Biochemist: The target is the Pseudomonas flagellar protein FlhE: MNRFPLLRNKTMKNFKQLNGTLMSAAVALAVVFGSQNASAGSYASEVRLPVLHSKGYVYTAQLPALGAPREGQIIKSVSWNWNVQGWPRGLRVNLCQTPTRCIDVSRVRLGSSRVFNNQLASGPFYYELQLSPDGPAPAAAQIGRITVSW

The starting minibinder is: MLLVFEFELMTIIYTERDIREPIRDFGLDEANRNYRRLLSRAQRVYLLYPDGSENPVYHIELIQ

Here is the predicted structure of the unmutated complex.
Amino acid sequence: MNRFPLLRNKTMKNFKQLNGTLMSAAVALAVVFGSQNASAGSYASEVRLPVLHSKGYVYTAQLPALGAPREGQIIKSVSWNWNVQGWPRGLRVNLCQTPTRCIDVSRVRLGSSRVFNNQLASGPFYYELQLSPDGPAPAAAQIGRITVSW
Amino acid sequence: MLLVFEFELMTIIYTERDIREPIRDFGLDEANRNYRRLLSRAQRVYLLYPDGSENPVYHIELIQ
């Protein structure tokens, strides 16, 4: 059984290890995003996410598609990064192109996906946010970001 | 350092903040169940360090 955090150590087979290491997430983040070599192009967009004042109400935040190709290019990858103060229980966050084409990123502030890969890269995206009845209100979401690659 | 889960159609990346904050808000047991569930379904799980090196992860147990 491995303990998180790790580290210091090689691959664990059946040992537990207790580790404590502080590392800069900003440096590691740039390395991960900089490894996308195979795309023909990309654009990045960001939006200030709304303060969620009401439980149950669905909020949206549009991501401008500035830098998107005019037509014809098919999405190869979508990467996202969004943030909120704390981690409110019951916060739901979707990244969407249409109301029926969304991915649930509520527990994943940073990632990439190929589920949009059959869609045009010119199509804009938006974040959808909602507090469930169990969540505290208000919730202060911060910045939502996307990178679309084709 | 980042914790990376690779799935067939998705890659999920956690910073140290993203790992620690759910313990505060959901409790240690629920946080561990969530990461174990992700680990069991991912194709590849590893720690990514600032120098670019990767260290595979086979088990996860969060501690405070």

Structural biologist: All structures and binding outcomes here are computed predictions, not measurements.

Biochemist: What is your best estimate: does Asn34Tyr in the binder strengthen, weaken or preserve binding?

Structural biologist: It strengthens it, by this prediction. Asn34, in the second helix, has no steady target contact, whereas tyrosine rests against target Arg107, plausibly because a broad ring suits arginine's flat end. The binder shifts, and its Arg17 loses a hydrogen bond to target Val84's backbone. This becomes the running best.

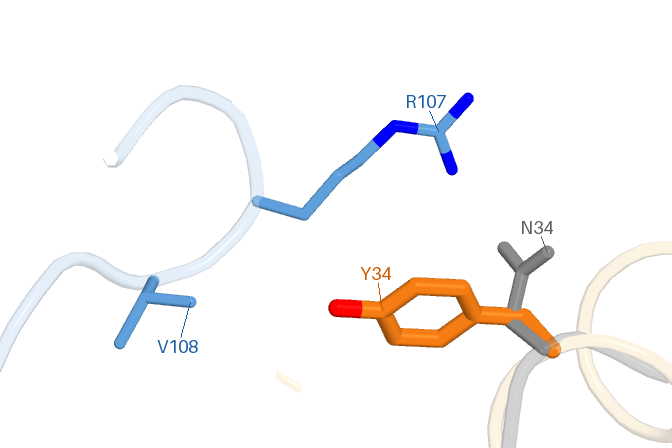
Asn34Tyr beside target Arg107 and Val108, with the old side chain gray, the new one orange and target residues blue. Here and below, any dashes link polar atoms that lie close in one sampled model; the text follows the consensus of the predictions, so the two can differ.

Biochemist: Is Leu3Arg worth synthesizing for tighter binding?

Structural biologist: No, it is predicted to bind far worse. Leu3, in the first strand, lies against target Leu7. Charge may spoil that greasy contact or the binder's fold, but the variant cannot be placed reliably. Leucine stays.

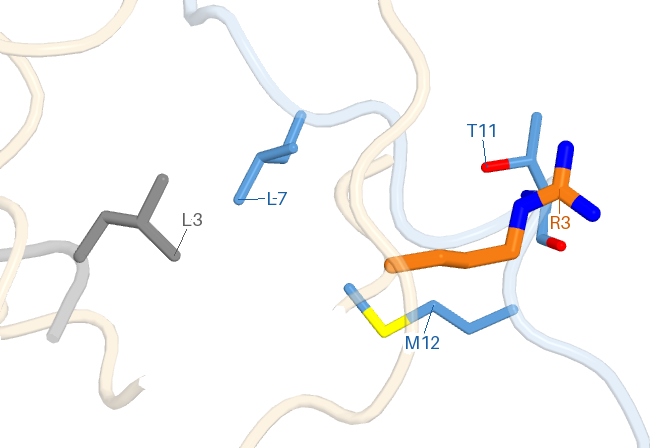
Leu3Arg laid onto the earlier pose, with target Leu7, Thr11 and Met12.

Biochemist: In which direction does His59Ser push binding?

Structural biologist: Predicted binding stays about level. The loop histidine has no consistent partner, and serine only grazes target Arg8 and Lys10. We keep histidine.

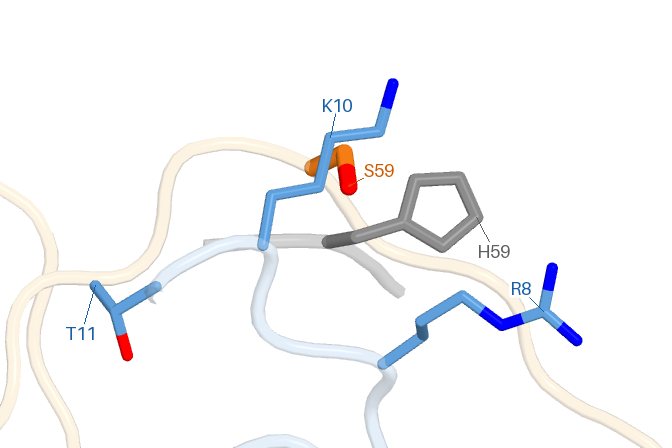
His59Ser with target Arg8, Lys10 and Thr11.

Biochemist: Does Tyr34Phe cost us anything?

Structural biologist: No real cost is predicted. Both rings lean on target Arg107, suggesting that the ring matters more than the hydroxyl. Tyrosine carries forward.

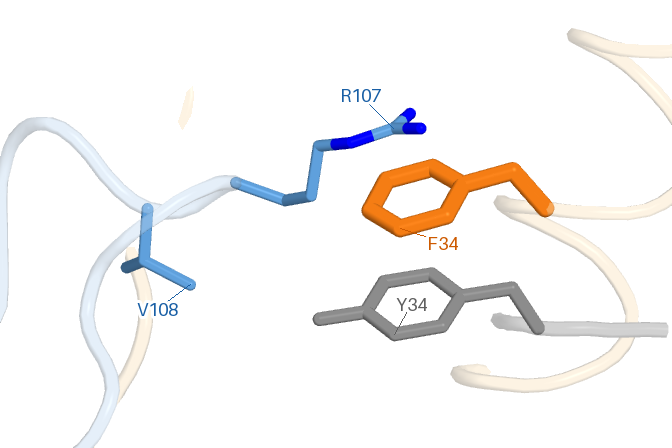
Tyr34Phe with target Arg107 and Val108.

Biochemist: If we introduce Asp18Leu, should the binder improve?

Structural biologist: No, expect a decline. Asp18, in the first helix, touches target Trp87 and forms a salt bridge with target Arg109. Leucine reaches that arginine but cannot pair with its charge, which probably explains the loss. Contacts also shift elsewhere. Aspartate stays.

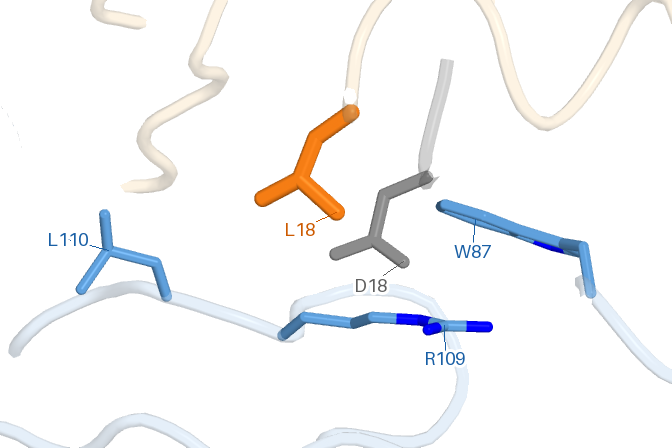
Asp18Leu with target Trp87, Arg109 and Leu110.

Biochemist: Would you estimate that Gly52Phe strengthens, weakens or preserves binding?

Structural biologist: It preserves it, as modelled. Neither residue steadily engages the target from this fourth-strand position. The binder picks up contacts elsewhere as it shifts, without evident benefit, so glycine remains.

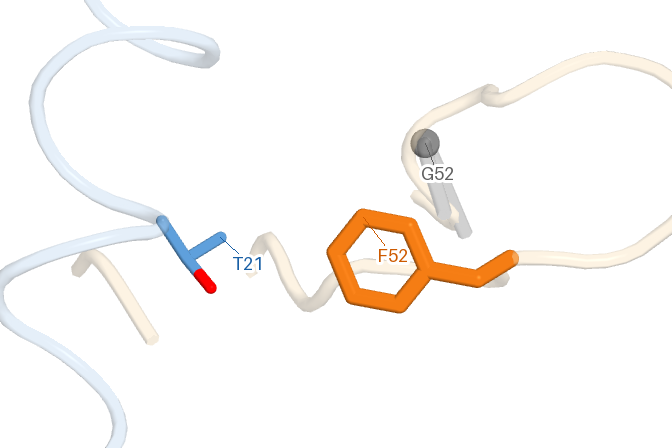
Gly52Phe with target Thr21, the old binder laid onto the new pose.

Biochemist: Is Ile12Phe worth making for a tighter binder?

Structural biologist: Yes, the predicted gain is large. Position 12 sits in the second strand, which pairs with a target strand. Isoleucine contacts target Val108, while phenylalanine reaches target Trp80 as well. The larger ring seems to cover this hydrophobic patch better, although binder Met10 leaves that tryptophan and binder Leu9 loses a backbone hydrogen bond to target Ser113. Phe12 joins Tyr34 in the running best.

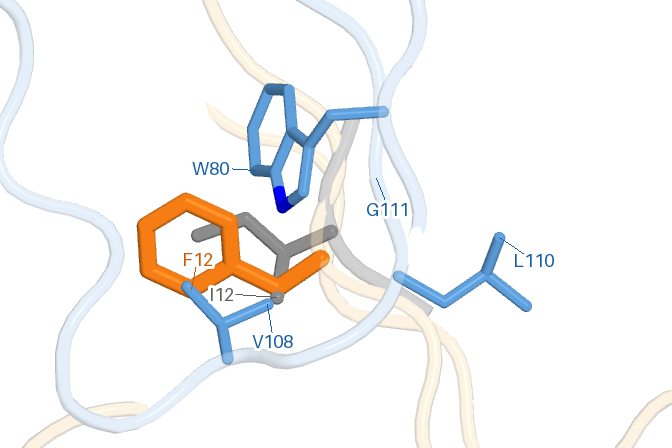
Ile12Phe with target Trp80, Val108, Leu110 and Gly111.

Biochemist: Which way does Pro22Gln move binding?

Structural biologist: Upward, in the prediction. Both residues meet target Trp87 from the first helix, and glutamine adds hydrogen bonds to target Arg107's side chain and backbone. Binder Glu30 gains a salt bridge to that arginine, and binder Asp18 a backbone hydrogen bond to the tryptophan. The gain could come from these bonds or from removing proline, which strains helices. Gln22 enters the running best.

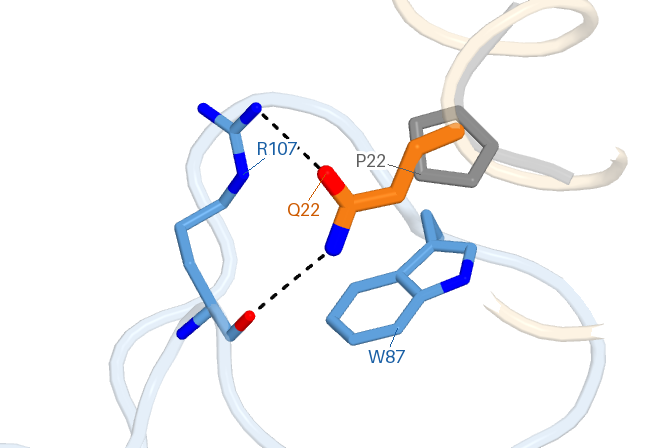
Pro22Gln with target Trp87 and Arg107, the old binder laid onto the new pose.

Biochemist: Do we lose any binding with Glu61Gly?

Structural biologist: No, computed binding holds. The loop glutamate lies against target Arg8 in a salt bridge that glycine gives up, so that pairing appears dispensable. With nothing gained, Glu61 stays.

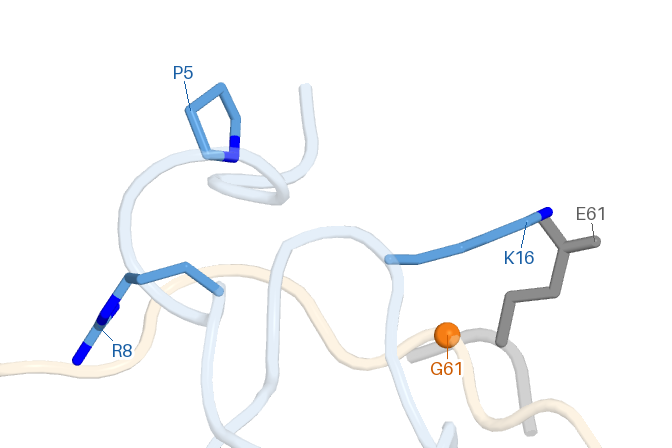
Glu61Gly with target Pro5, Arg8 and Lys16.

Biochemist: Should we expect an improvement from Glu16Tyr?

Structural biologist: No, expect no meaningful difference. In the first helix, glutamate contacts target Phe15, whereas tyrosine meets target Phe4 and Pro5. It looks like an even trade, and we keep glutamate.

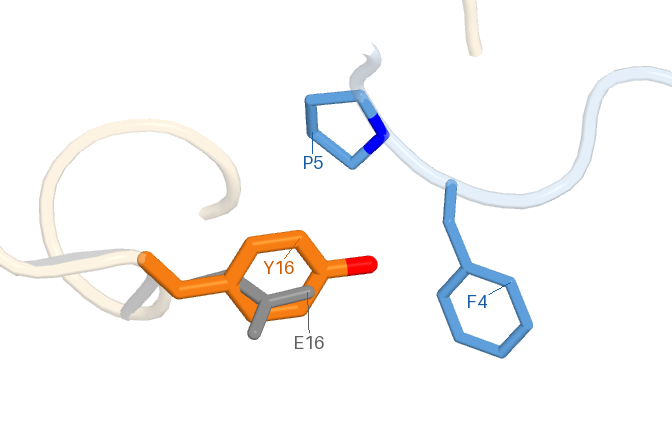
Glu16Tyr with target Phe4 and Pro5, the old binder laid onto the new pose.

Biochemist: What is your estimate for Leu9Glu: stronger, weaker or preserved binding?

Structural biologist: Preserved, by this prediction. Glutamate loses the loop leucine's packing against target Arg114 and Val115 but keeps the backbone-to-backbone hydrogen bond with that arginine. The main chain may be what counts here. Leucine remains.

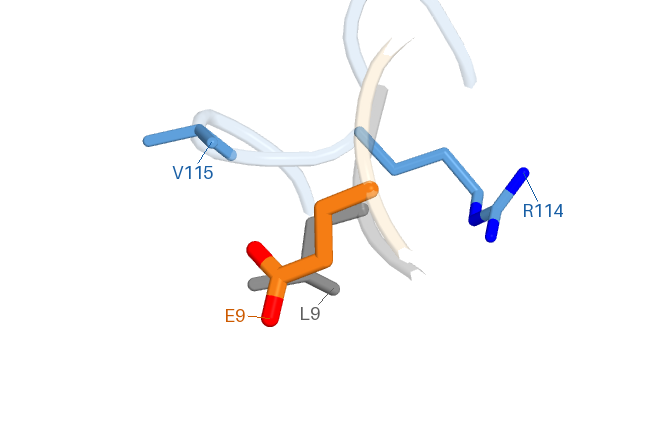
Leu9Glu with target Arg114 and Val115.

Biochemist: Does Glu61Asp merit synthesis if I want tighter binding?

Structural biologist: Probably not; predicted binding looks unchanged. The shorter acid retains the packing and salt bridge with target Arg8. As in the glycine trial, this position seems tolerant, and glutamate stays.

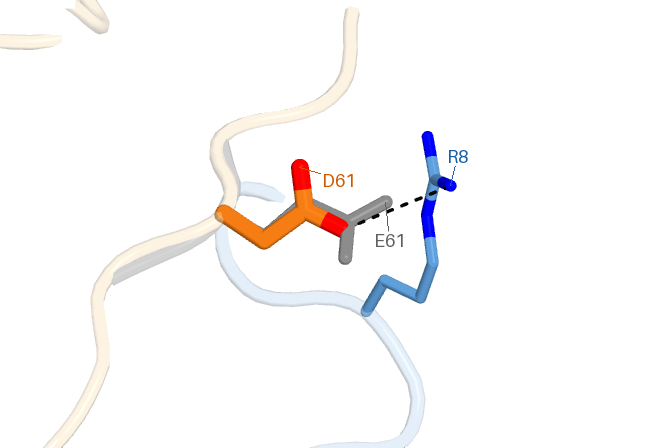
Glu61Asp with target Arg8, the old binder laid onto the new pose.

Biochemist: Where does Leu47Ser push binding?

Structural biologist: Nowhere much, as modelled. From the third strand, leucine only brushes target Leu6, Leu7 and Thr11, and serine skims target Phe4 and Pro5. Other binder residues settle against that phenylalanine to no clear advantage. We keep leucine.

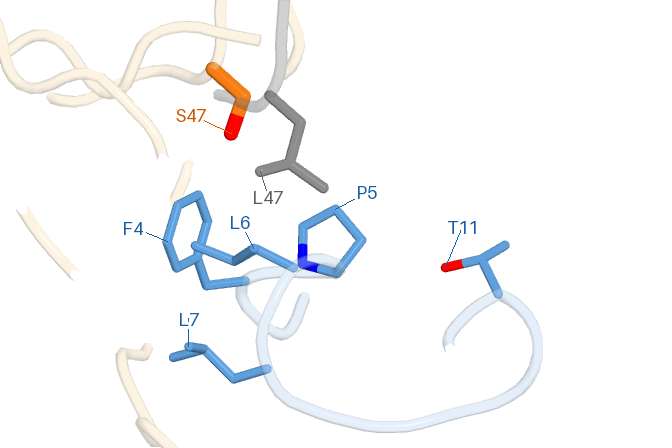
Leu47Ser with target Phe4, Pro5, Leu6, Leu7 and Thr11.

Biochemist: Is there a binding cost to Gln22Met?

Structural biologist: No, binding is predicted to hold. Methionine still meets target Trp87 but drops the hydrogen bonds to target Arg107, while binder Glu30 switches its salt bridge to target Arg89. The earlier gain therefore probably owes more to replacing proline with a helix-friendly residue than to those bonds. Gln22 stays.

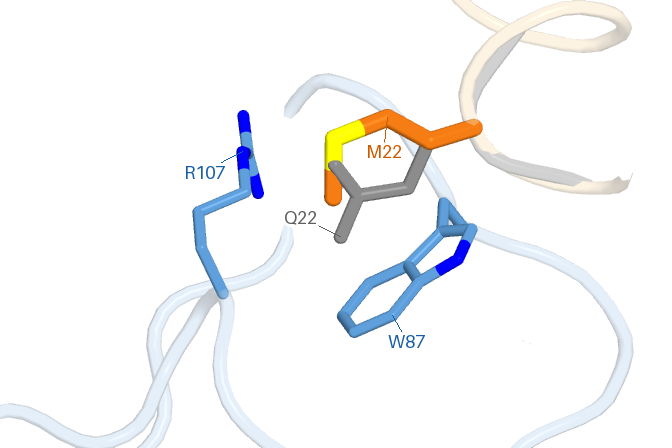
Gln22Met with target Trp87 and Arg107, the old binder laid onto the new pose.

Biochemist: Would introducing Thr15Arg improve the binder?

Structural biologist: No, expect much the same binding. This loop threonine has no stable contact, and arginine only just reaches target Asn81 and Arg109. Threonine remains.

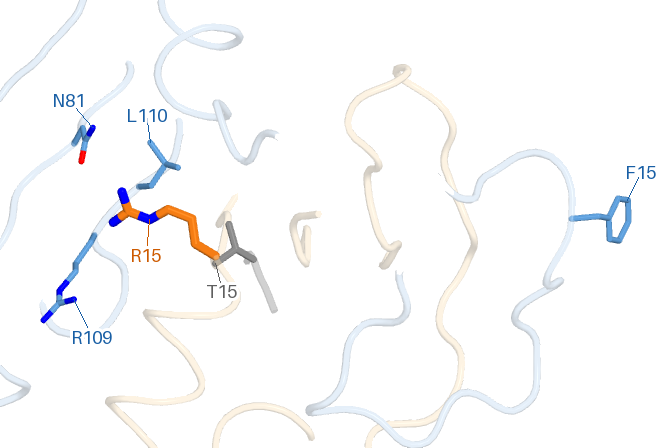
Thr15Arg with target Phe15, Asn81, Arg109 and Leu110.

Biochemist: Do you expect Arg20His to strengthen, weaken or preserve binding?

Structural biologist: I expect it to be preserved. This first-helix position seems peripheral: arginine grazes target Met12, and histidine target Leu6. We keep arginine.

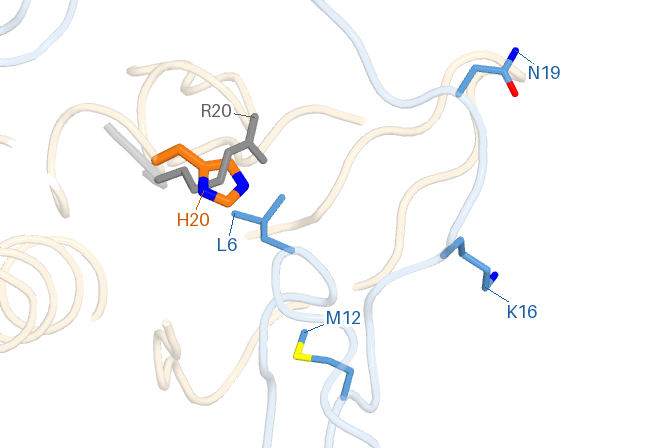
Arg20His with target Leu6, Met12, Lys16 and Asn19.

Biochemist: Is Ile63Val worth synthesizing for better affinity?

Structural biologist: Probably not; computed binding hardly moves. Near the binder's tail, a glancing contact with target Arg8 gives way to another with target Pro5, and binder His59 meets target Asn9. Isoleucine stays.

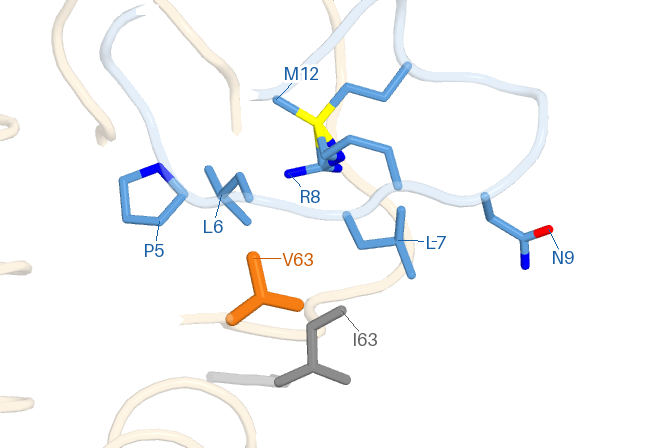
Ile63Val with target Pro5, Arg8, Asn9 and their neighbours.

Biochemist: In which direction does Leu2Ala take binding?

Structural biologist: It stays put, in the prediction. Neither side chain holds a target contact from this first-strand position, so there is apparently little to lose. The running best stands.

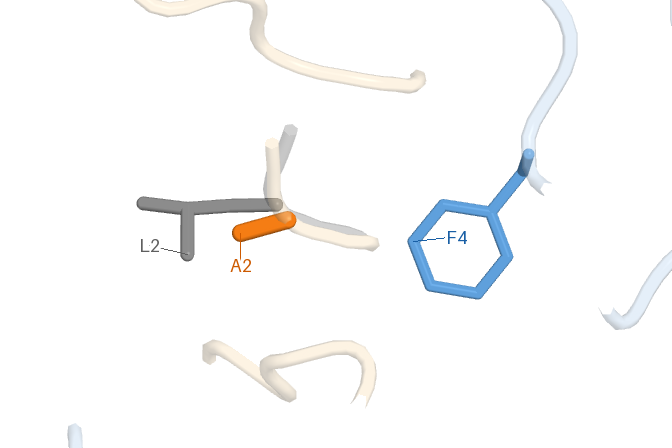
Leu2Ala with target Phe4, the old binder laid onto the new pose.

Biochemist: Which design is best overall?

Structural biologist: Ile12Phe/Pro22Gln/Asn34Tyr, with a confidently modelled interface and far better predicted binding than the start: MLLVFEFELMTFIYTERDIREQIRDFGLDEANRYYRRLLSRAQRVYLLYPDGSENPVYHIELIQ

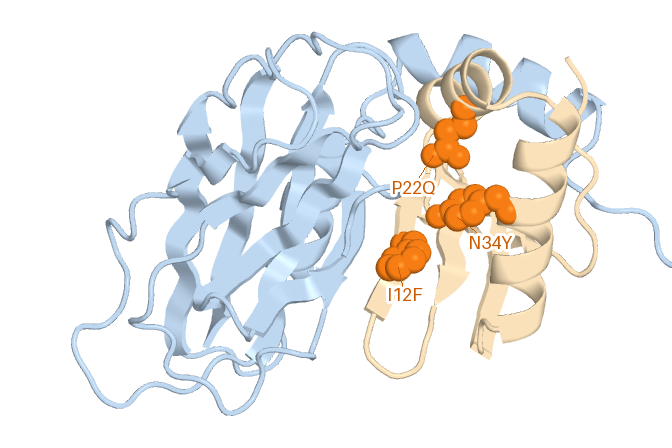
The final complex, with the target pale blue, the binder pale orange and the Ile12Phe/Pro22Gln/Asn34Tyr side chains as orange spheres.

Biochemist: So what does this target want from a binder?

Structural biologist: The predictions favor a paired strand supported by helices. Binder Leu9, Thr11 and Ile13 bond backbone to backbone with target Arg114, Ser112 and Leu110. On that footing, phenylalanine at binder position 12, against target Trp80 and Val108, gives the largest predicted gain.

In the binder's helices, they favor an acid at 18 for target Arg109, glutamine or methionine at 22 beside target Trp87, and an aromatic ring at 34 against target Arg107. Binder Glu21, Asp25, Phe26 and Glu30 also engage this arginine-rich surface, though no trial tests them individually.

They argue against arginine replacing binder Leu3, leucine replacing Asp18, and proline at 22. Changes at the fringe, even one that removes a salt bridge, make little predicted difference.